Editing a nanobody against a phage head-tail connector

Our target is a gp6-like head-tail connector protein from Neisseriaceae, possibly one domain of a longer chain; connectors of this kind help join a phage's DNA-filled head to its tail.

Target sequence: MKFITVEELKLWARIDEDGEPDSFFEALIEAASAVVLDHIGKPEHIGWDLKKPATMPKQVKQAVCLAAAALYADRENGNPLTPAVRAILMPLRSLPYA

The binder is a nanobody, a single antibody domain that reaches its target mainly through three loops, CDR1, CDR2 and CDR3.

Starting design: QVKLQESGGGLVQPGESLTLSCAVSVRLGYGDVVGWYRQAPGKQREMVASIYTTGETDYLDSVKGRFTVSRDNTKNTVKLQMNSLKPEDTAIYYCNARLSFLFSDYDYWGQGTQVTVSS

Predicted structure:
């Protein structure tokens, strides 16, 4: 799943012209989306129904954007769970019995 | 520029069918929703059907089983198949697109198409 578009990533990360095809950015977005979803754990606990994408909290879009930008900046050693991404996701993470 | 263009309205008899079509000028992303709303004279506008990019749908209870919303990604159109039409379905039908952006959502509306069901 890809929770943001290539256009949203490029606008946020200020990527104007880089010579990469859209499929390259789509792969980064898919990787970042998967890591963010895994980190959240249980999206239903924050009102996010994966079948109804409009229920996705805006903070998820923002976190995926930052995570994909981190992967873009360092494809070999980049960590999508940067301190900024973790800070956005902390209130969204599922806790046992919470 | 986001533009929505409805077509397919008209005058029909009870029990007949119509297909409404909405041409959407932009490609839809993950959090976007396209829907059909209707407004009868003297009443508030109400949601009739909506479709998500996953293909999941929502319907107004009174149209379930009679109306079907579908999406053709190749032609960037959303259709509403209306079967077993009743006089109470008479209204102006509007296409709506709620586009999801990083910080806000924006609603875009078509001009509407009249559906009239008479005896």
């Amino acid at each position: 799943m890809k929770f943001i578009t290539v256009e949203e990533l490029k606008l946020w990360a200020r990527i104007d012209e880089d010579g990469e095809p859209d499929s390259f950015f789509e792969a980064l977005i898919e990787a970042a989306s998967a890591v963010v979803l895994d980190h959240i754990g249980k999206p239903e606990h924050i009102g996010w129904d994966l079948k109804k994408p409009a229920t996705m909290p805006k903070q998820v879009k923002q976190a995926v954007c930052l995570a994909a930008a981190a992967l873009y900046a360092d494809r070999e050693n980049g960590n999508p769970l940067t301190p900024a991404v973790r800070a956005i996701l902390m209130p969204l993470r599922s806790l046992p019995y919470a | 520029q986001v533009k929505l263009q409805e077509s397919g309205g008209g005058l029909v008899q009870p029990g007949e069918s119509l297909t409404l079509s909405c041409a959407v000028s932009v490609r839809l992303g993950y959090g976007d929703v396209v829907g059909w709303y209707r407004q009868a004279p003297g009443k508030q506008r109400e949601m009739v059907a909506s479709i998500y990019t996953t293909g999941e749908t929502d319907y107004l209870d009174s149209v379930k089983g009679r109306f079907t919303v579908s999406r053709d990604n190749t032609k960037n159109t959303v259709k509403l198949q209306m079967n077993s039409l009743k006089p109470e379905d008479t209204a102006i039908y509007y296409c709506n697109a709620r586009l999801s952006f990083l910080f806000s959502d924006y609603d875009y509306w078509g001009q509407g198409t009249q559906v009239t069901v008479s005896s």

Residues are numbered straight along each chain, not by an antibody scheme. No laboratory measurement stands behind this talk: the structures are modelled, and each effect on binding is a computed judgement, drawn from how a structure prediction model rated the interface.

In the starting pose, CDR1 places Tyr30 among the target's Phe3, Trp48, Pro53 and Met56, with a hydrogen bond to Trp48. CDR2 covers target residues 51 to 54: Tyr52 rests on Lys52, Pro53 and Ala54, Thr54 hydrogen-bonds to the backbone of Lys51, and Asp58 forms a salt bridge with Lys52. CDR3 lies along the helices, where Leu102 and Phe103 meet Trp12 and Asp105 pairs with Lys58. The site is thus greasy in places and rich in lysine. This design is the first incumbent.

1. The first mutant carries three edits: Glu56Asp in CDR2, and Ser100Trp and Phe101Asp in CDR3. Glu56 lies against the target's Lys51 and Lys52. Ser100 hydrogen-bonds to Lys58 and, through its backbone, to Lys61, while Phe101 offers a backbone hydrogen bond to Lys58. The modelled interface deteriorates badly, and the incumbent stays. The model finds no placement it trusts, so there are no new contacts to read. Bulky Trp may fit poorly where a small serine sat, but the three edits can't be separated.

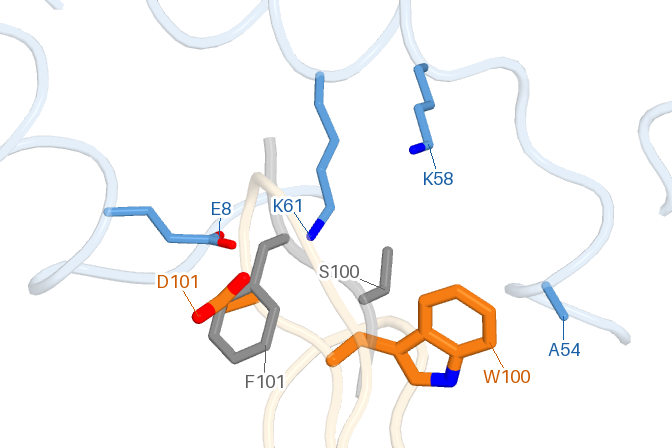
Ser100Trp and Phe101Asp in close-up, with the old side chains gray, the new ones orange, and the target's Glu8, Ala54, Lys58 and Lys61 blue. Only one of the repeated predictions is pictured each time, with dashes for its possible hydrogen bonds; a bond that most other predictions lack is treated as absent in the text.

2. Next come Thr53Leu and Asp58Glu in CDR2, with Ser100Asn in CDR3. Thr53 only grazes the target's Pro53, Asp58 holds its salt bridge with Lys52, and Ser100 makes the lysine hydrogen bonds just described. This mutant is predicted to bind far more weakly, so nothing is carried forward. Again no reliable pose emerges. Glu58 keeps the negative charge, so loss of charge is not the explanation; the longer side chains may disturb the fit, though which one matters is open.

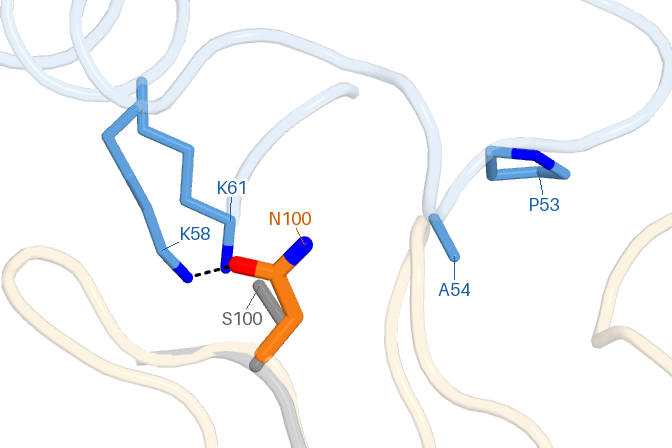
Ser100Asn in close-up, with the target's Pro53, Ala54, Lys58 and Lys61.

3. A single edit now: Glu56Trp, in CDR2. The old glutamate sits beside the target's Lys51 and Lys52, its negative charge facing two positive ones. Predicted affinity drops sharply, and the incumbent remains. The model cannot settle the mutant on the site. A likely reason is that Trp is much larger and gives up the charge that suits two lysines.

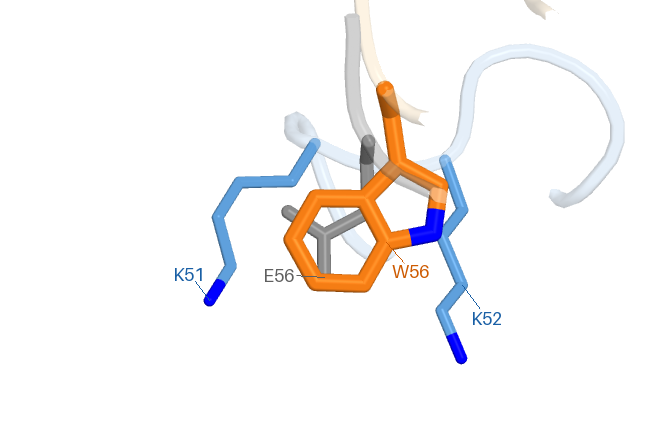
Glu56Trp in close-up, beside the target's Lys51 and Lys52.

4. Ser100Asn returns, this time alone. The serine it replaces, in CDR3, bonds to Lys58 and, by its backbone, to Lys61. The modelled interaction gets much weaker, and the serine is kept. No dependable contacts can be listed for Asn100. So this edit is enough by itself to spoil the prediction. Asn is polar too, which suggests that size counts here as well as the ability to hydrogen-bond.

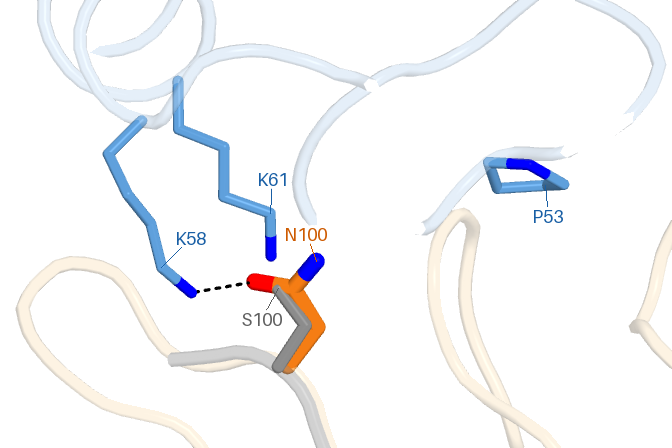
Ser100Asn in close-up, with the target's Pro53, Lys58 and Lys61.

5. This mutant combines Tyr30Thr in CDR1, Tyr52Arg in CDR2 and Phe101Asn in CDR3. Tyr30 fills the patch of Phe3, Trp48, Pro53 and Met56; Tyr52 covers Lys52, Pro53 and Ala54; Phe101 contributes its backbone bond to Lys58. It is expected to be a far weaker binder, and all three edits are dropped. The pose is lost. The set removes three aromatic rings and brings a positive Arg toward Lys52, a plausible but unseparated cause.

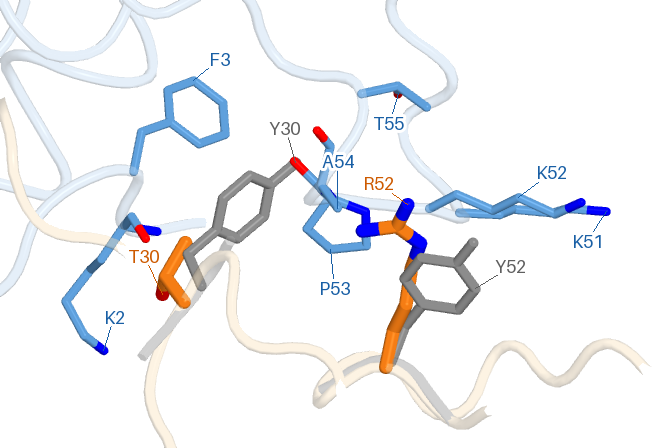
Tyr30Thr and Tyr52Arg laid onto the earlier design's pose, with the target's Lys2, Phe3, Lys51, Lys52, Pro53, Ala54 and Thr55.

6. Tyr30Ile, Tyr52Glu and Leu102Trp are made together. The two tyrosines have the contacts described a moment ago, and Leu102, in CDR3, nestles against the target's Trp12, Lys61 and Cys65. The modelled interface collapses, leaving the incumbent in place. No trustworthy contacts replace the old ones. Glu52 might have been expected to please Lys52, yet any such gain doesn't rescue the set; losing both tyrosine rings is one possible reason.

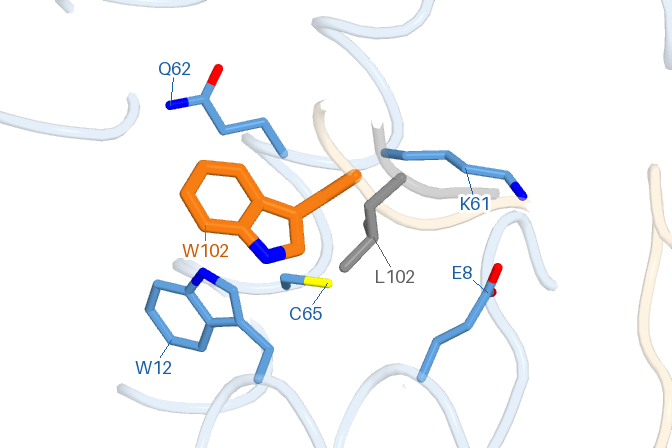
Leu102Trp in close-up, with the target's Glu8, Trp12, Lys61, Gln62 and Cys65.

7. Here the edits are Tyr30Ala, Leu102Phe and Ser104Gly. Tyr30 and Leu102 have the same partners as before, and Ser104, in CDR3, makes only slight contact with Lys58. The computed effect is a large loss of binding, and the incumbent holds. The mutant has no settled position on the target. Ala30 is too small to fill the space of a tyrosine, which may contribute, but the trio gives no clean verdict on any member.

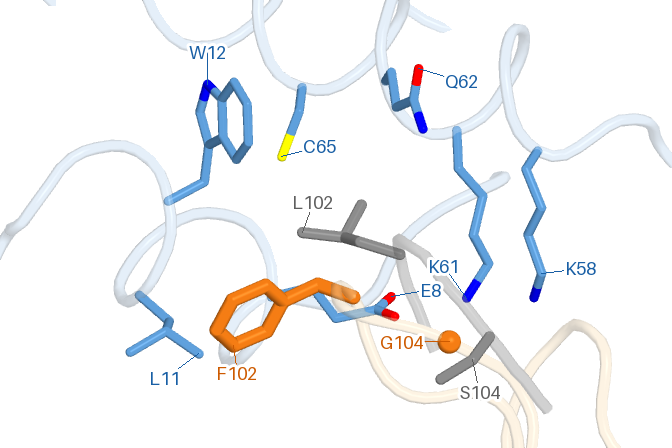
Leu102Phe and Ser104Gly laid onto the earlier design's pose, with the target's Glu8, Leu11, Trp12, Lys58, Lys61, Gln62 and Cys65.

8. Now Arg27Val in CDR1, Tyr52Phe in CDR2 and Phe101Trp in CDR3. Arg27 has no steady contact with the target, Tyr52 covers Lys52, Pro53 and Ala54, and Phe101 gives its backbone bond to Lys58. The modelled interaction gets stronger, and all three edits are carried forward in a new incumbent. Val27 still touches nothing steadily, and Phe52 keeps the tyrosine's neighbors. Trp101 now lies against Glu7, Glu8 and Leu11, while Phe103 adds Lys61. The larger aromatic surface at 101 may help, though the edits arrived together.

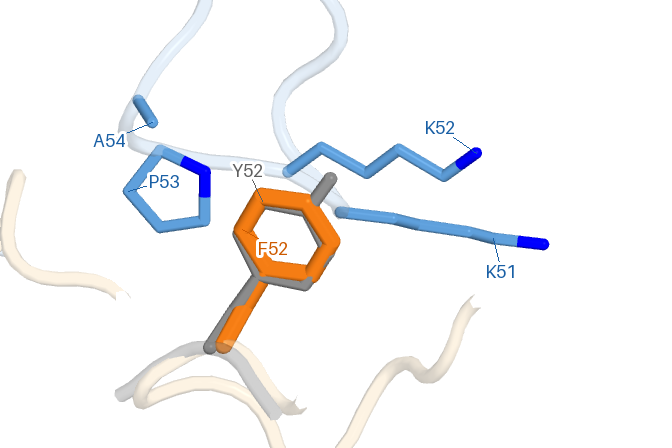
Tyr52Phe in close-up, with the target's Lys51, Lys52, Pro53 and Ala54.

9. Tyr30Asn is tried alone. In the incumbent, Tyr30 touches Phe3, Pro53 and Met56 and hydrogen-bonds to Trp48. Predicted affinity decreases by a wide margin, so Tyr30 is retained. No confident arrangement survives from which to read Asn30's contacts. With no other edit to blame, the result points to the tyrosine itself: Asn is polar but lacks the aromatic ring that suits this greasy patch.

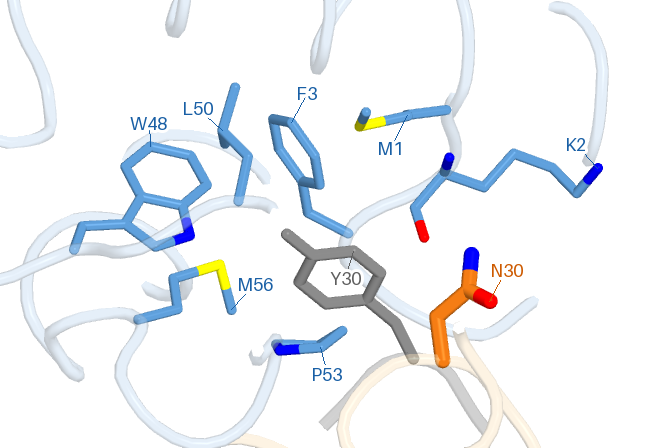
Tyr30Asn laid onto the earlier design's pose, with the target's Met1, Lys2, Phe3, Trp48, Leu50, Pro53 and Met56.

10. Tyr30Ser joins Phe103Val and Ser104Ile in CDR3. Tyr30 has the contacts just given, Phe103 sits on Trp12, Lys61 and Gln62, and Ser104 brushes Lys58. The mutant is predicted to bind much more weakly, and the incumbent is unchanged. Its pose cannot be trusted. Losing the ring at position 30 could account for much of this, in line with the Asn30 mutant, but the CDR3 edits may also play a part.

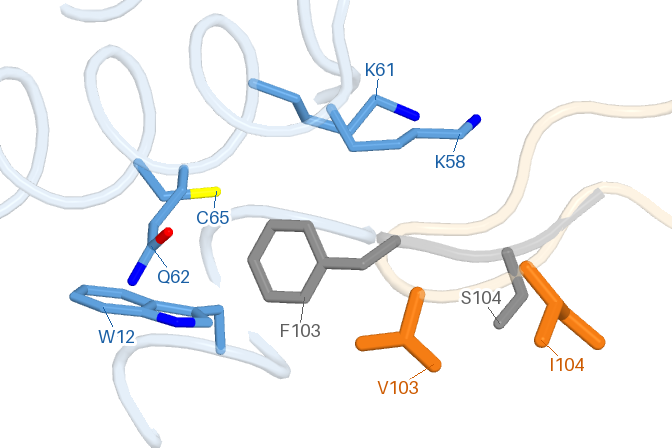
Phe103Val and Ser104Ile laid onto the earlier design's pose, with the target's Trp12, Lys58, Lys61, Gln62 and Cys65.

11. Gly31Asp is a lone edit in CDR1. The glycine has no side chain to offer and just skims Pro53 and Ala54. With the aspartate in place, the modelled interface improves, and Asp31 is carried forward. It lies against Pro53 and Met56 and forms salt bridges with Lys58 and Lys61; nearby, the binder's Val33 gains contact with Ala54. The likely reason is simple: a negative charge has been placed near two positive ones.

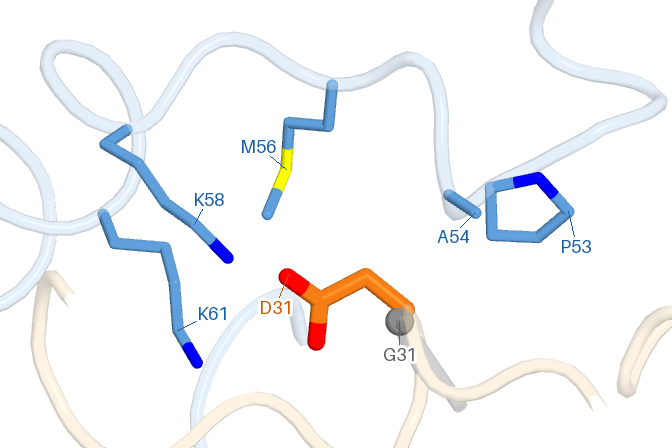
Gly31Asp in close-up, with the target's Pro53, Ala54, Met56, Lys58 and Lys61.

12. Three edits follow: Asp58Pro in CDR2, with Ser100Val and Ser104Asp in CDR3. Asp58 has its salt bridge to Lys52, Ser100 now hydrogen-bonds to both Lys58 and Lys61, and Ser104 is a marginal neighbor of Lys58. The modelled interaction becomes far weaker, and the set is discarded. No stable pose is left. Pro58 cannot supply the lost charge and Val100 cannot supply the lost hydroxyl, so either could be responsible.

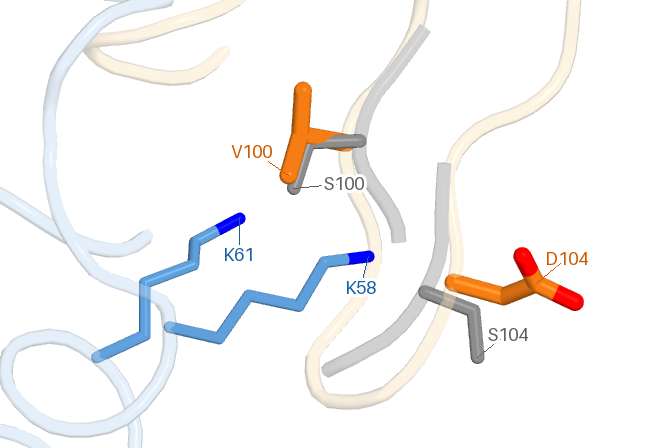
Ser100Val and Ser104Asp in close-up, with the target's Lys58 and Lys61.

13. Phe103Ser stands alone. Phe103 has a broad footprint in the incumbent, spanning Trp12, Lys61, Gln62 and Cys65. Predicted affinity is essentially level, and the incumbent, with its phenylalanine, stays. Ser103 reaches little beyond a faint touch on Lys58. So large a loss of contact would suggest a penalty, and the contacts don't explain why none appears.

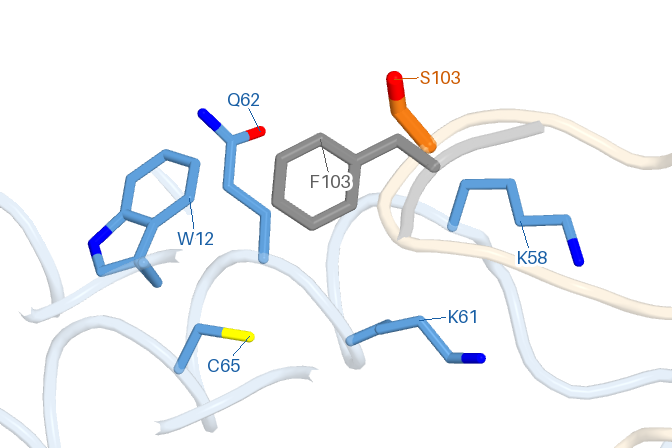
Phe103Ser in close-up, with the target's Trp12, Lys58, Lys61, Gln62 and Cys65.

14. Trp101Asn tests the tryptophan by itself. Trp101 leans on Glu7, Glu8 and Leu11. The mutant is expected to bind about as well as the incumbent, which keeps its place. Asn101 has only light contact with Glu8, Lys58 and Lys61. Meanwhile Asp31 loses its salt bridge to Lys58, but Leu102 gains contact with Lys61 and a backbone hydrogen bond to Gln62. Those shifts may offset the lost aromatic surface.

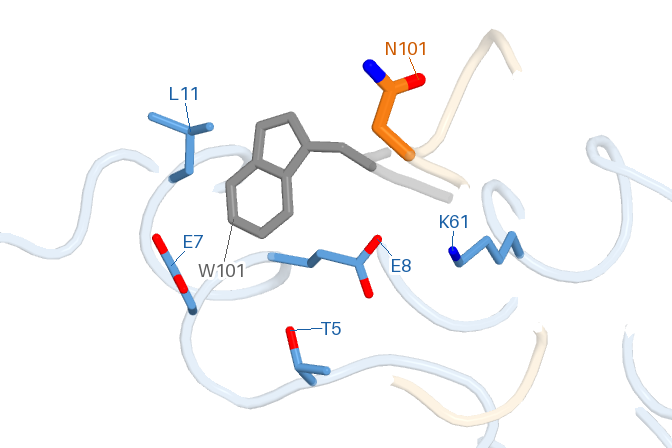
Trp101Asn in close-up, with the target's Thr5, Glu7, Glu8, Leu11 and Lys61.

15. This mutant brings Gly29Lys in CDR1, Phe52Tyr in CDR2 and Ser104Asp in CDR3. Gly29 has no steady partner, Phe52 covers Lys52, Pro53 and Ala54, and Ser104 hardly meets Lys58. It is predicted to bind more tightly, and all three edits enter the new incumbent. Lys29 reaches Thr5, Tyr52 keeps the phenylalanine's contacts, and Asp104 still has only a slight touch on Lys58. Asp31 loses its Lys58 salt bridge. The extra reach of Lys29 may help, but the gain belongs to the set.

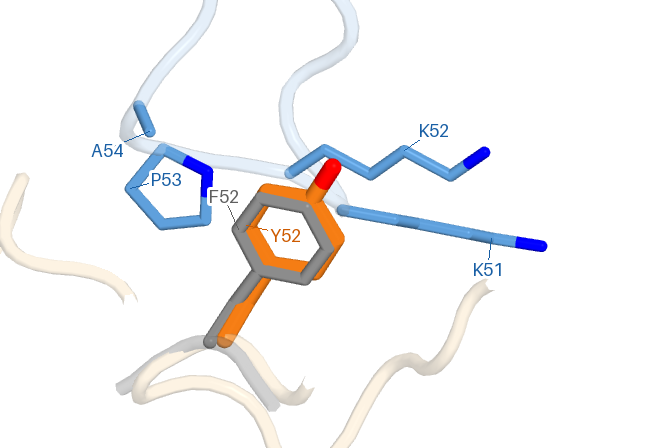
Phe52Tyr in close-up, with the target's Lys51, Lys52, Pro53 and Ala54.

16. Tyr52Phe is made on its own. Tyr52 rests on Lys52, Pro53 and Ala54. The modelled interface holds steady, neither better nor worse in any clear way, and Tyr52 stays. Phe52 meets the same three residues. The ring appears to do the work here, with the tyrosine's hydroxyl adding little.

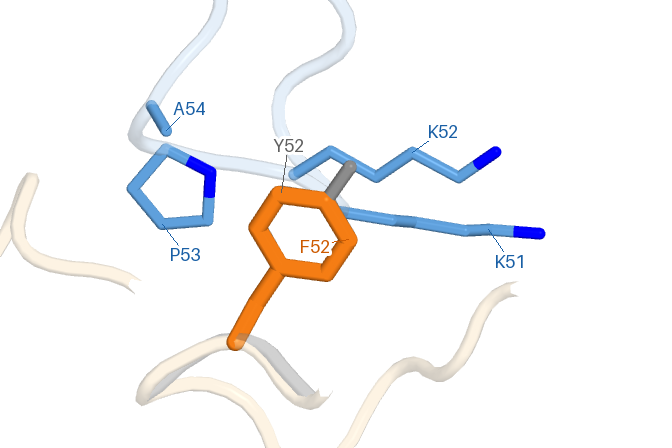
Tyr52Phe in close-up, with the target's Lys51, Lys52, Pro53 and Ala54.

The best design overall is therefore the mutant with Lys29, Tyr52 and Asp104, built on Val27, Asp31 and Trp101. It is predicted to bind far more strongly than the starting design.

Final design: QVKLQESGGGLVQPGESLTLSCAVSVVLKYDDVVGWYRQAPGKQREMVASIYTTGETDYLDSVKGRFTVSRDNTKNTVKLQMNSLKPEDTAIYYCNARLSWLFDDYDYWGQGTQVTVSS

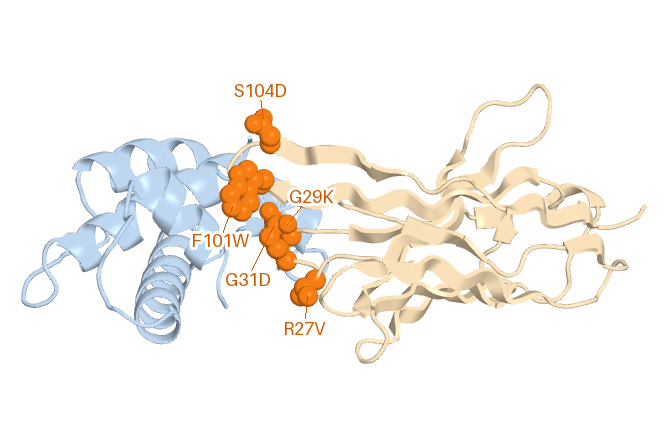
The whole final complex, with the target in pale blue, the binder in pale orange, and the side chains that differ from the start as orange spheres.

What does this target want from a binder? The predictions favor an aromatic residue in CDR1 for the patch of Phe3, Pro53 and Met56. Tyr30 fills that role, and every replacement tried fails, although only Asn was tested alone. Position 52 also favors a ring, Tyr or Phe alike, over Lys52, Pro53 and Ala54; Arg and Glu appeared only in failing sets.

The lysines call for acidic or small polar partners. Asp31 is the clearest gain, and it keeps its salt bridge to Lys61 in the final design. Glu56 suits Lys51 and Lys52, and Trp there is costly. Asp58 pairs with Lys52, though its replacements were never isolated. Ser100 should stay small and able to hydrogen-bond to Lys58 and Lys61: Asn alone is enough to undo the prediction.

Elsewhere the advice is softer. Trp101 and Phe103 make broad contacts, yet Asn101 and Ser103 each score about level, so those positions look tolerant. Leu102 is best left alone, since both larger aromatic replacements came in failing sets. Asp104 appears in one failing set and one successful one, so its own value is unknown. Above all, the predictions warn against losing the ring at 30, enlarging residue 100, or trading the charge at 56 for bulk.